Edits to a minibinder against a Saprospira Nudix protein

The starting design is a 75-residue minibinder with an N-terminal loop and three helices. Its target is a Nudix hydrolase domain-containing protein from Saprospira, possibly just one domain of it. All structures and binding effects described here are computed, and none has been measured in a laboratory.

Target sequence: MTSFHLGVGAIICSSDQQLFFVQQKDETYPLPQWRLALSVWGGAVEAEDESPEIALYRELQEELRWQPEQPPIFIGQFKIKSVQEFELCLFKIILPKEELEQLAQQPVYEGYGRLLDAESLQKYSWVWDLGTVIYQEIIEKGPKG

Starting binder sequence: MKKKKYKLKRLDLKALIIELAEIAEKDTEEAKEEYKDLIEILIENKNYKEVFEEAKEEYGEDKFKKLEELIDEVQ

Predicted starting complex, target first:
């Protein structure tokens, strides 16, 4: 029986959810349908990771050279059915607006960093068809969800 | 000629393998140049063989036979 792989991903946002810091795939991303599409910060959980949260910290270090001072908020684990099937552990990381804006000014090490409002997030395609999960679990529920 | 090395994370690499397998089954003219470039990107990733074996175990070897032939032709 096939095993599903586990992934982790984080949305980084202000406490009032007026601003979101997300990854955008660049123009050379190999899967053409997702060039310039948005993504969460994250990746696959590896065998060496002791937990999804540890995997998330590893991915944040790789992609942003950064880690939050406050623990990420676990949103849930969702089955993703797209080009491949996997489970995604989704997290929310809340920063004061000033810290979020400072983070967005730093280099990113995969894709582009984008600082967008909620309306703008809905105007882009999302890798792995994640747009529905992000809208339902984070945007629609708002700051208290 | 095209020597761009694109380092893909494991999830993205497996997705590329699956997508290429589907493209290989179609074998259309509009896909030929596109999948050739994608195969070159695939084989430049050092872990691609391991991830390819995982994909075959998860989805069945028959799905990937055409892609394996195309990869052999490139190499």
């Amino acid at each position: 029986m096939t095993s599903f792989h586990l992934g982790v991903g984080a949305i980084i946002c202000s406490s009032d959810q007026q601003l979101f810091f997300v990854q955008q795939k660049d123009e050379t991303y190999p899967l053409p349908q997702w060039r310039l599409a948005l993504s969460v910060w994250g990746g696959a959980v590896e065998a060496e990771d002791e937990s999804p949260e540890i995997a998330l910290y590893r991915e944040l270090q790789e992609e942003l050279r950064w880690q939050p001072e406050q623990p990420p908020i676990f949103i849930g684990q969702f089955k993703i059915k797209s080009v491949q099937e996997f489970e995604l552990c989704l997290f929310k990381i809340i920063l004061p607006k000033e810290e979020l804006e400072q983070l967005a000014q730093q280099p990113v090490y995969e894709g582009y960093g984008r600082l967008l409002d909620a309306e703008s997030l809905q105007k882009y395609s999302w890798v792995w068809d994640l747009g529905t999960v992000i809208y339902q679990e984070i945007i629609e529920k708002g700051p208290k969800g | 000629m095209k020597k761009k090395k694109y380092k893909l994370k494991r999830l993205d690499l497996k997705a590329l393998i699956i997508e290429l397998a589907e493209i290989a089954e179609k074998d259309t003219e509009e896909a030929k140049e596109e999948y050739k470039d994608l195969i070159e990107i695939l084989i430049e990733n050092k872990n691609y063989k391991e991830v390819f074996e995982e994909a075959k175990e998860e989805y069945g070897e028959d799905k990937f036979k055409k892609l394996e032939e195309l990869i052999d032709e490139v190499q």

The binder sits mainly on its loop and first helix. Its Lys9 forms salt bridges with target Glu59, Glu62, Glu63 and Glu110, and its Arg10 with target Glu46. Binder Leu11 rests against target Ala44, Phe86 and Trp128, while binder Tyr6, Leu8, Leu16, Leu38 and Ile41 gather around target Pro30.

Each variant is compared with the template, the best design so far. Below, residues belong to the binder unless marked as the target's.

1. What does Lys9Arg + Arg10Glu + Leu11Glu + Glu58Gly do? Prediction: The variant is inferior by the score. It has no reliable bound pose. Glu10 would put a negative charge beside target Glu46, and Glu11 another against the aromatic rings of target Phe86 and Trp128. Either could hurt, as could a flexible glycine in helix 3, where Glu58 hydrogen-bonds to target His5.

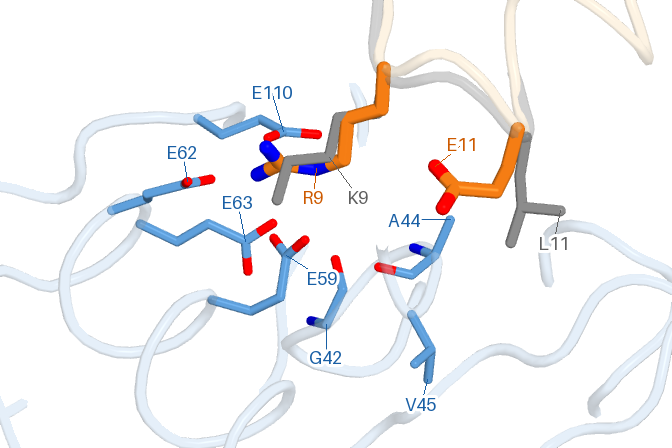
Lys9Arg and Leu11Glu, laid onto the template's pose, near target Ala44, Glu59, Glu62, Glu63 and Glu110, with old side chains gray, new ones orange and target residues blue. The close-ups each come from a single predicted structure, whose polar contacts are dashed; the text goes by what most predictions agree on, which may be fewer bonds.

2. How does Tyr6Asn + Lys9Glu + Ala15Val + Glu19Trp compare? Prediction: Predicted affinity falls. The binder cannot be placed with confidence. Glu9 would face the four target glutamates that attract Lys9, and Asn6 lacks the ring that lies along target Thr28, Tyr29 and Pro30. Charge reversal is a likely cause, though the edits are not separated.

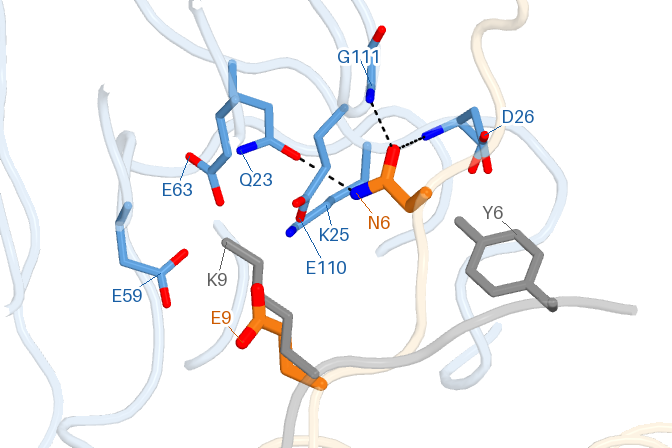
Lys9Glu and Tyr6Asn with target Lys25, Asp26, Glu59, Glu63 and Glu110.

3. What follows from Lys9Leu + Asp12Asn + Leu38Ile + Tyr59Arg? Prediction: The set is predicted to be harmful. No dependable pose emerges. Leucine cannot form the salt bridges of Lys9, so removing that charge may be costly even without reversing it. The edits also alter Asp12, which hydrogen-bonds to target Tyr29, and Leu38, which touches target Pro30.

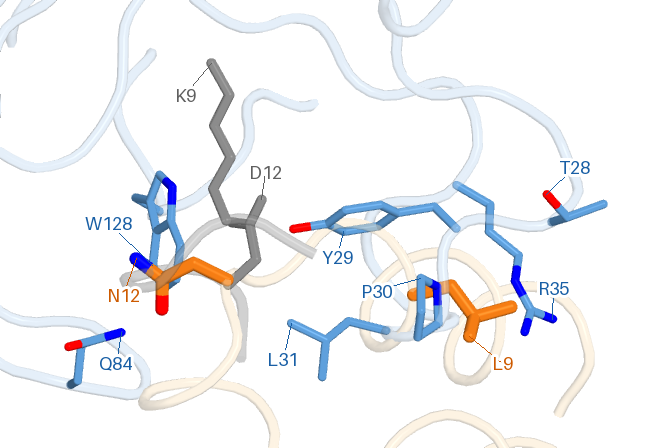
Asp12Asn and Lys9Leu, laid onto the template's pose, with target Thr28, Tyr29, Pro30, Leu31 and Trp128.

4. What is the effect of Arg10Lys + Lys14Met + Glu19Asn + Glu22Lys? Prediction: The edits are predicted to be tolerated, scoring about level with the template, which stays. Lys10 only grazes target Glu46, where arginine makes a salt bridge. Met14 keeps the contact with target Gln84 and adds target Phe4, while Asn19 still touches target Leu31. Gains and losses may cancel.

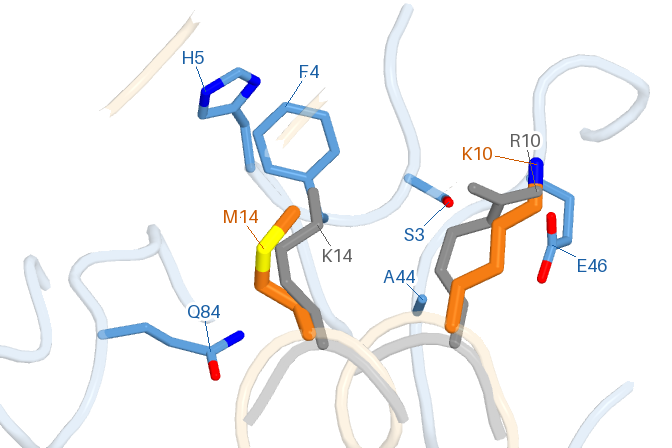
Arg10Lys and Lys14Met with target Phe4, Ala44, Glu46 and Gln84.

5. How does Lys14Met fare alone? Prediction: Predicted affinity rises, and this variant becomes the template. On helix 1, lysine touches only target Gln84, whereas methionine also reaches target Phe4. A flexible, uncharged side chain probably suits that aromatic ring better. The other three edits of variant 4 appear, as a group, to offset this benefit.

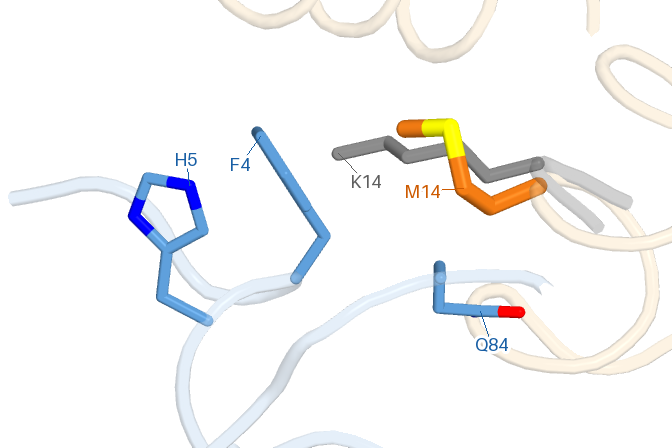
Lys14Met with target Phe4, His5 and Gln84.

6. What about Arg10Tyr + Leu11Met + Leu16Val + Tyr59Lys? Prediction: The combination is predicted to be severely damaging. Its pose is uncertain. In the template, Arg10 pairs with target Glu46, Leu11 fits against target Gly43, Ala44, Phe86 and Trp128, Leu16 touches target Leu31, and Tyr59 hydrogen-bonds to the backbone of target Glu85. With all four altered, no single cause stands out.

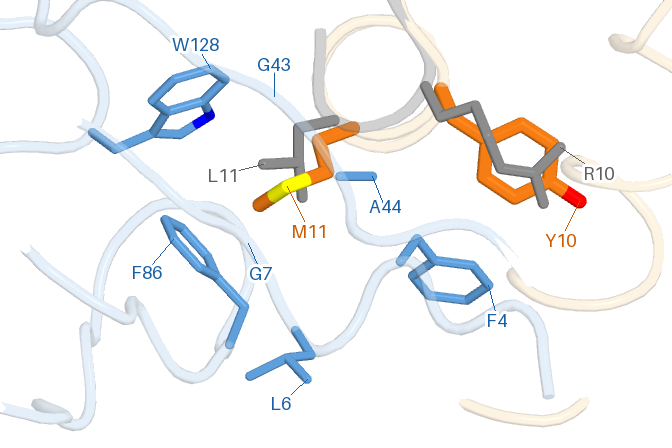
Leu11Met and Arg10Tyr with target Phe4, Gly43, Ala44, Phe86 and Trp128.

7. Where does Tyr6His + Leu8Tyr + Glu54His + Glu58Ser leave the design? Prediction: It is inferior by the score. No convincing complex forms in the model. Tyr6 and Leu8 both lean on target Pro30, and shrinking one while enlarging the other may spoil that fit. Helix 3 changes too, where Glu54 meets target Phe4 and Glu58 meets target His5.

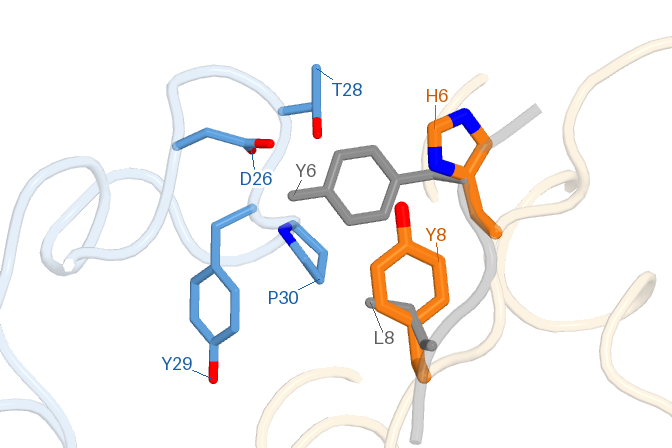
Tyr6His and Leu8Tyr with target Asp26, Thr28, Tyr29 and Pro30.

8. What does Arg10Met + Met14Leu do? Prediction: The pair is predicted to be harmful. Leu14 keeps both of methionine's partners, target Phe4 and Gln84. Met10, however, gives up the salt bridge to target Glu46 and touches target Ser3 instead. Leu11 gains a contact with target Phe4, and Lys9 packs less against target Glu63. The missing charge at position 10 is the likelier explanation.

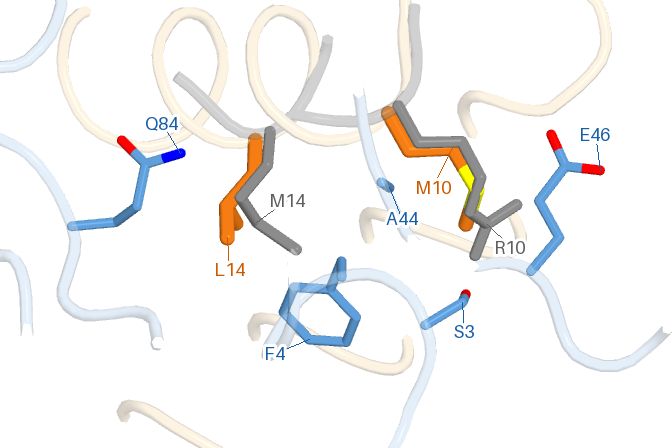
Arg10Met and Met14Leu with target Ser3, Phe4, Glu46 and Gln84.

9. How does Leu11Phe + Asn47Tyr compare? Prediction: Predicted affinity falls. The binding arrangement is left unresolved. Asn47, on helix 3, has no lasting contact with the target, so suspicion rests on position 11. A rigid ring may fit poorly where leucine sits between target Ala44, Phe86 and Trp128.

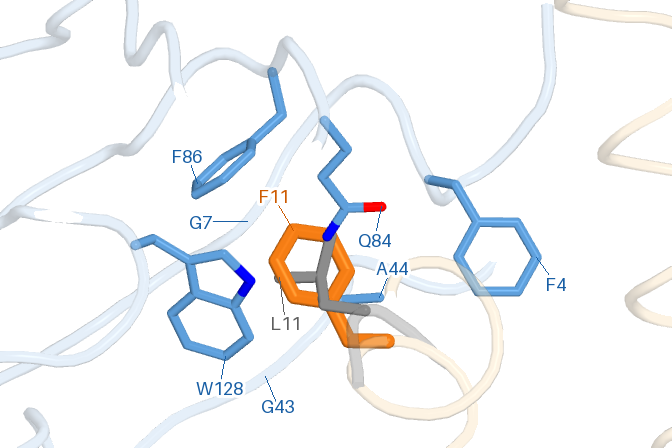
Leu11Phe with target Gly43, Ala44, Phe86 and Trp128.

10. What happens with Leu11Arg alone? Prediction: The variant is far inferior by the score. It yields no trustworthy pose, and here one edit is responsible. In this template, a long, charged side chain apparently cannot replace leucine's nonpolar packing on target Phe86 and Trp128.

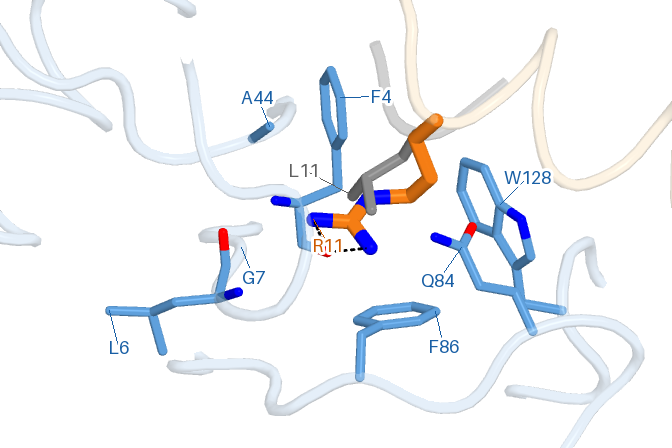
Leu11Arg with target Phe4, Leu6, Ala44, Phe86 and Trp128.

11. What comes of Arg10Lys + Leu11Asn + Met14Lys + Glu19Leu? Prediction: Predicted affinity falls sharply. The model finds no secure placement. Lys14 undoes the favorable edit of variant 5, and Asn11 offers a short polar group to the surface around target Phe86 and Trp128. Both plausibly contribute, while the roles of the other two edits are unknown.

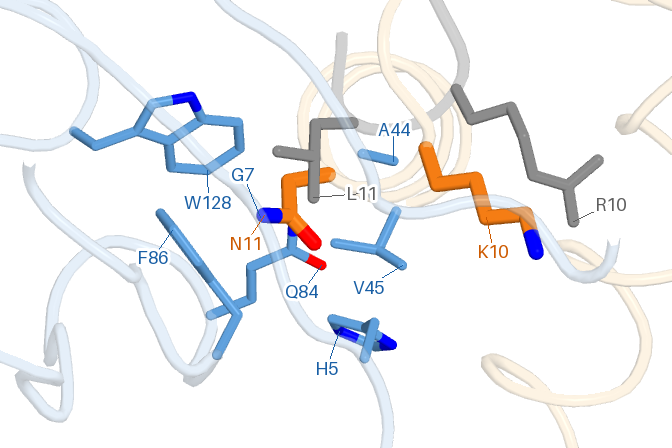
Leu11Asn and Arg10Lys with target Ala44, Gln84, Phe86 and Trp128.

12. How does Leu8Phe + Leu11Ile fare? Prediction: The pair is predicted to be very harmful. No pose is well supported. Both edits keep nonpolar character, which points to shape: isoleucine branches closer to the backbone than leucine and may sit badly beside target Gly43 and Ala44, while Phe8 adds bulk next to target Pro30.

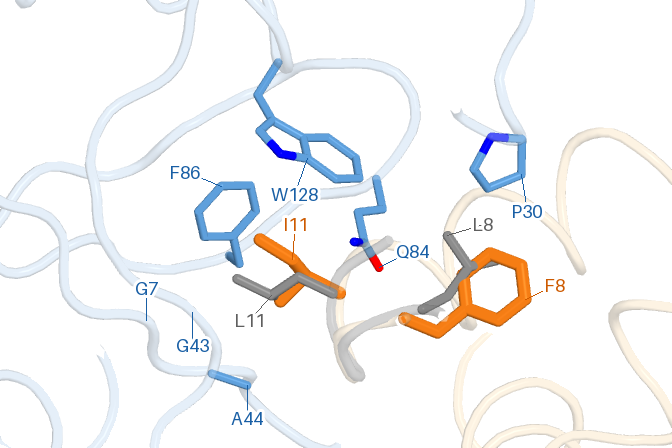
Leu11Ile and Leu8Phe with target Pro30, Gly43, Ala44, Phe86 and Trp128.

13. What is the effect of Met14Gly + Leu38Asp? Prediction: These edits are predicted to be damaging. The binder's position becomes uncertain. Glycine removes the side chain that reaches target Phe4 and Gln84 and may loosen helix 1. On helix 2, aspartate puts a charge where leucine touches target Pro30. Either could account for the result.

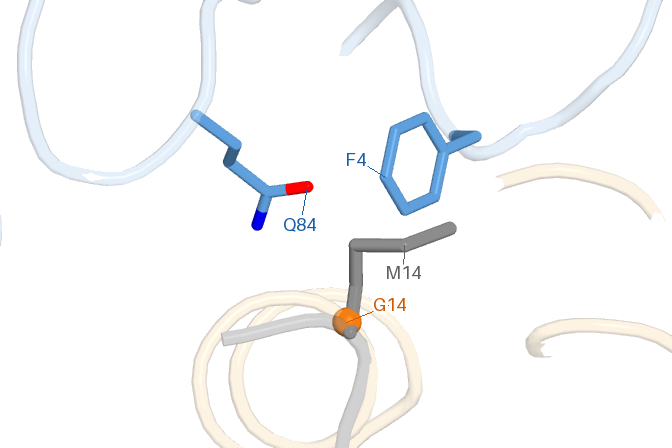
Met14Gly with target Phe4 and Gln84.

14. What does Leu11Arg + Asp12Phe do? Prediction: The pair is predicted to be advantageous, and the variant becomes the template. Asp12 has a salt bridge to target Lys25 and a hydrogen bond to target Tyr29, but lies near the like charge of target Glu110. Phe12 instead packs broadly against target Lys25, Tyr29, Leu31, Trp34, Val127 and Trp128. Arg11 keeps leucine's contacts with target Gln84, Phe86 and Trp128, leaves target Gly43 and Ala44, and hydrogen-bonds to the backbone of target Phe4 and Leu6. Elsewhere, Lys4 gains a salt bridge to target Asp26 and Tyr6 gains hydrogen bonds to target Thr28, while Leu8 and Ile18 lose contacts.

Only Asp12Phe separates this variant from variant 10, so it makes the difference when Arg11 is present. The ring may anchor the helix well enough for arginine to settle. Whether Phe12 would do as well beside Leu11 is untested.

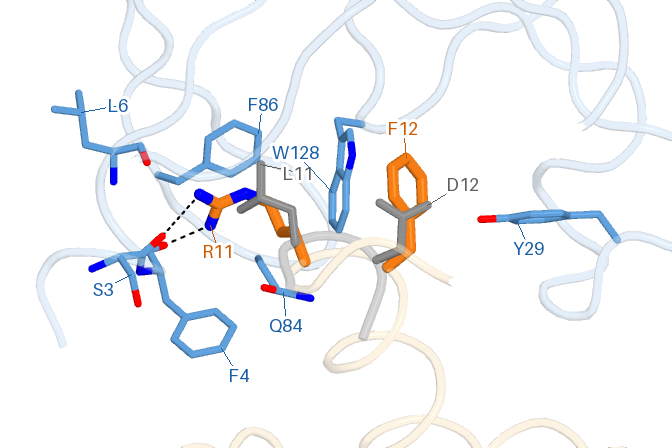
Leu11Arg and Asp12Phe with target Phe4, Leu6, Tyr29, Gln84, Phe86 and Trp128.

15. What follows from Lys7Met + Glu19Ser? Prediction: Predicted affinity drops steeply. No reliable pose remains. In the template, Lys7 pairs with target Glu62 and touches target Tyr109, and Glu19 rests on target Leu31. Methionine cannot make that salt bridge and serine has less reach, but these peripheral contacts do not readily explain so large a loss.

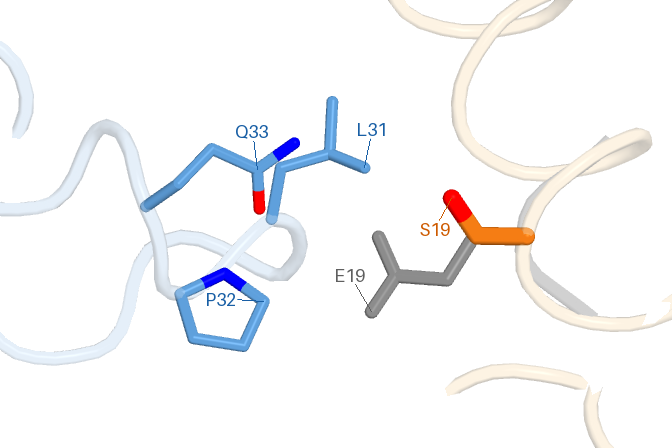
Glu19Ser, laid onto the template's pose, with target Leu31, Pro32 and Gln33.

16. How does Lys7Asn + Phe12Asp + Asp37Glu + Glu54Asp compare? Prediction: It is much inferior by the score. The complex cannot be modelled confidently. Phe12Asp removes the ring from the hydrophobic patch around target Tyr29, Trp34 and Trp128 and restores the Arg11 and Asp12 pairing of variant 10. That is the likeliest cause, although three other edits accompany it.

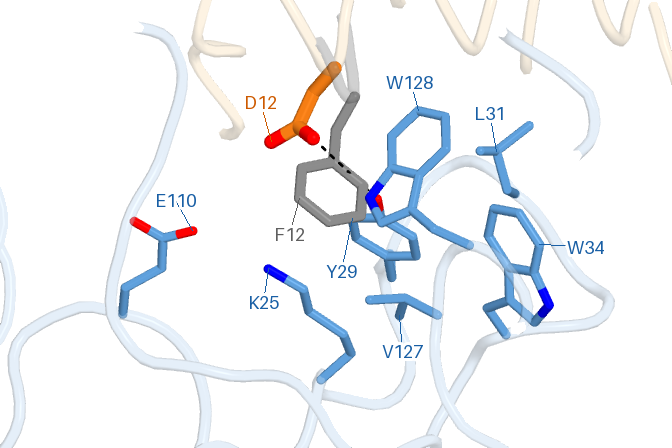
Phe12Asp with target Lys25, Tyr29, Leu31, Trp34, Glu110, Val127 and Trp128.

17. What about Tyr6Ile + Arg10Glu + Val51Pro + Glu57Tyr? Prediction: The set is predicted to be highly damaging. Its bound arrangement is unclear. Isoleucine lacks the ring and hydroxyl with which Tyr6 engages target Asp26, Thr28, Tyr29 and Pro30, and Glu10 would repel target Glu46. Positions 51 and 57 have no regular target partners, but proline could disrupt helix 3.

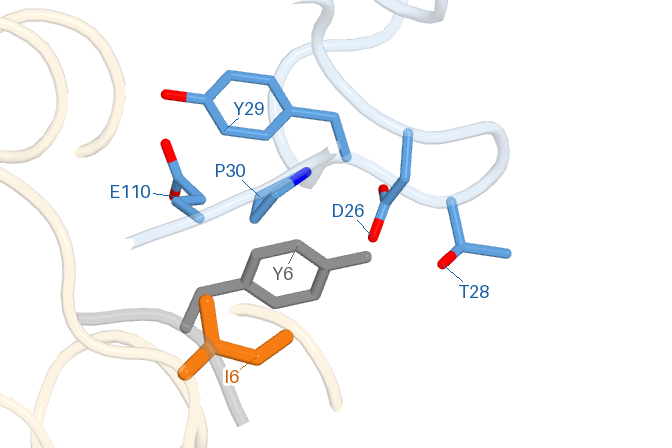
Tyr6Ile, laid onto the template's pose, with target Asp26, Thr28, Tyr29, Pro30 and Glu110.

18. What does Lys7Asn + Arg10Lys + Ile23Glu + Glu54Gln do? Prediction: The variant is superior by the score and becomes the template. Asn7 gives up lysine's contacts with target Glu62 and Tyr109, but its backbone hydrogen-bonds to target Glu110, so a charge here is evidently dispensable. Lys10 keeps the salt bridge to target Glu46 and also packs against it. Gln54 still touches target Phe4, and position 23 stays off the interface. Leu8 regains target Pro30, while Arg11 loses its bond to target Leu6 and Glu50 comes near the like-charged target Glu46. No single edit can be credited.

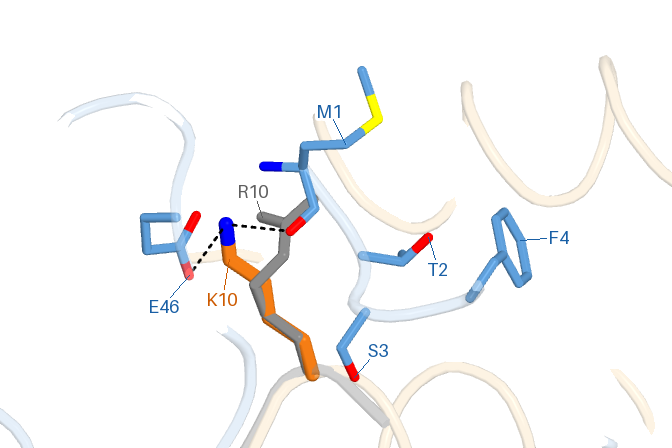
Arg10Lys with target Ser3, Phe4 and Glu46.

Variant 18 is the best design overall, far superior to the start by the score and with a confidently predicted interface. It carries Lys7Asn + Arg10Lys + Leu11Arg + Asp12Phe + Lys14Met + Ile23Glu + Glu54Gln.

Final binder sequence: MKKKKYNLKKRFLMALIIELAEEAEKDTEEAKEEYKDLIEILIENKNYKEVFEQAKEEYGEDKFKKLEELIDEVQ

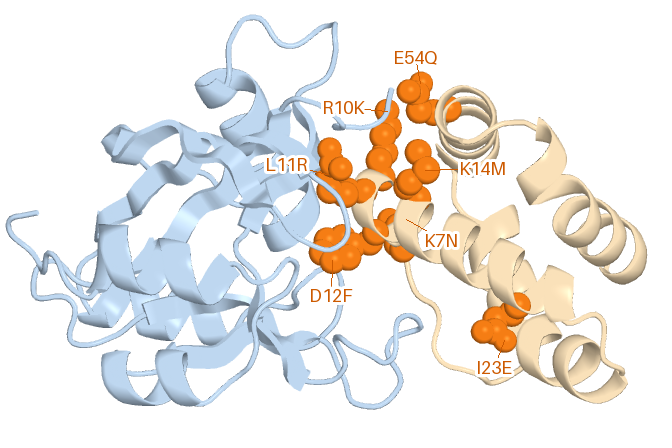
The whole final complex, with the target pale blue, the binder pale orange and side chains that differ from the start shown as orange spheres.

The predictions favor a binder whose loop and first helix combine positive charge with well-fitted nonpolar groups. They favor lysine at position 9, facing target Glu59, Glu62 and Glu63, and lysine or arginine at 10, facing target Glu46. Position 12 is best served by phenylalanine on the patch around target Tyr29, Leu31, Trp34, Val127 and Trp128. Position 11, against target Phe86 and Trp128, is selective: leucine suits it beside Asp12, and arginine is favored only with Phe12. Methionine at 14 reaches target Phe4. Tyr6, Leu8 and Leu38 are worth keeping around target Pro30, although they were changed only alongside other edits.

The predictions argue against neutral or acidic residues at 9 and 10, against aspartate at 12 beside Arg11, and against assuming that another nonpolar residue can stand in for Leu11. Positions 11 and 12 are best judged as a pair.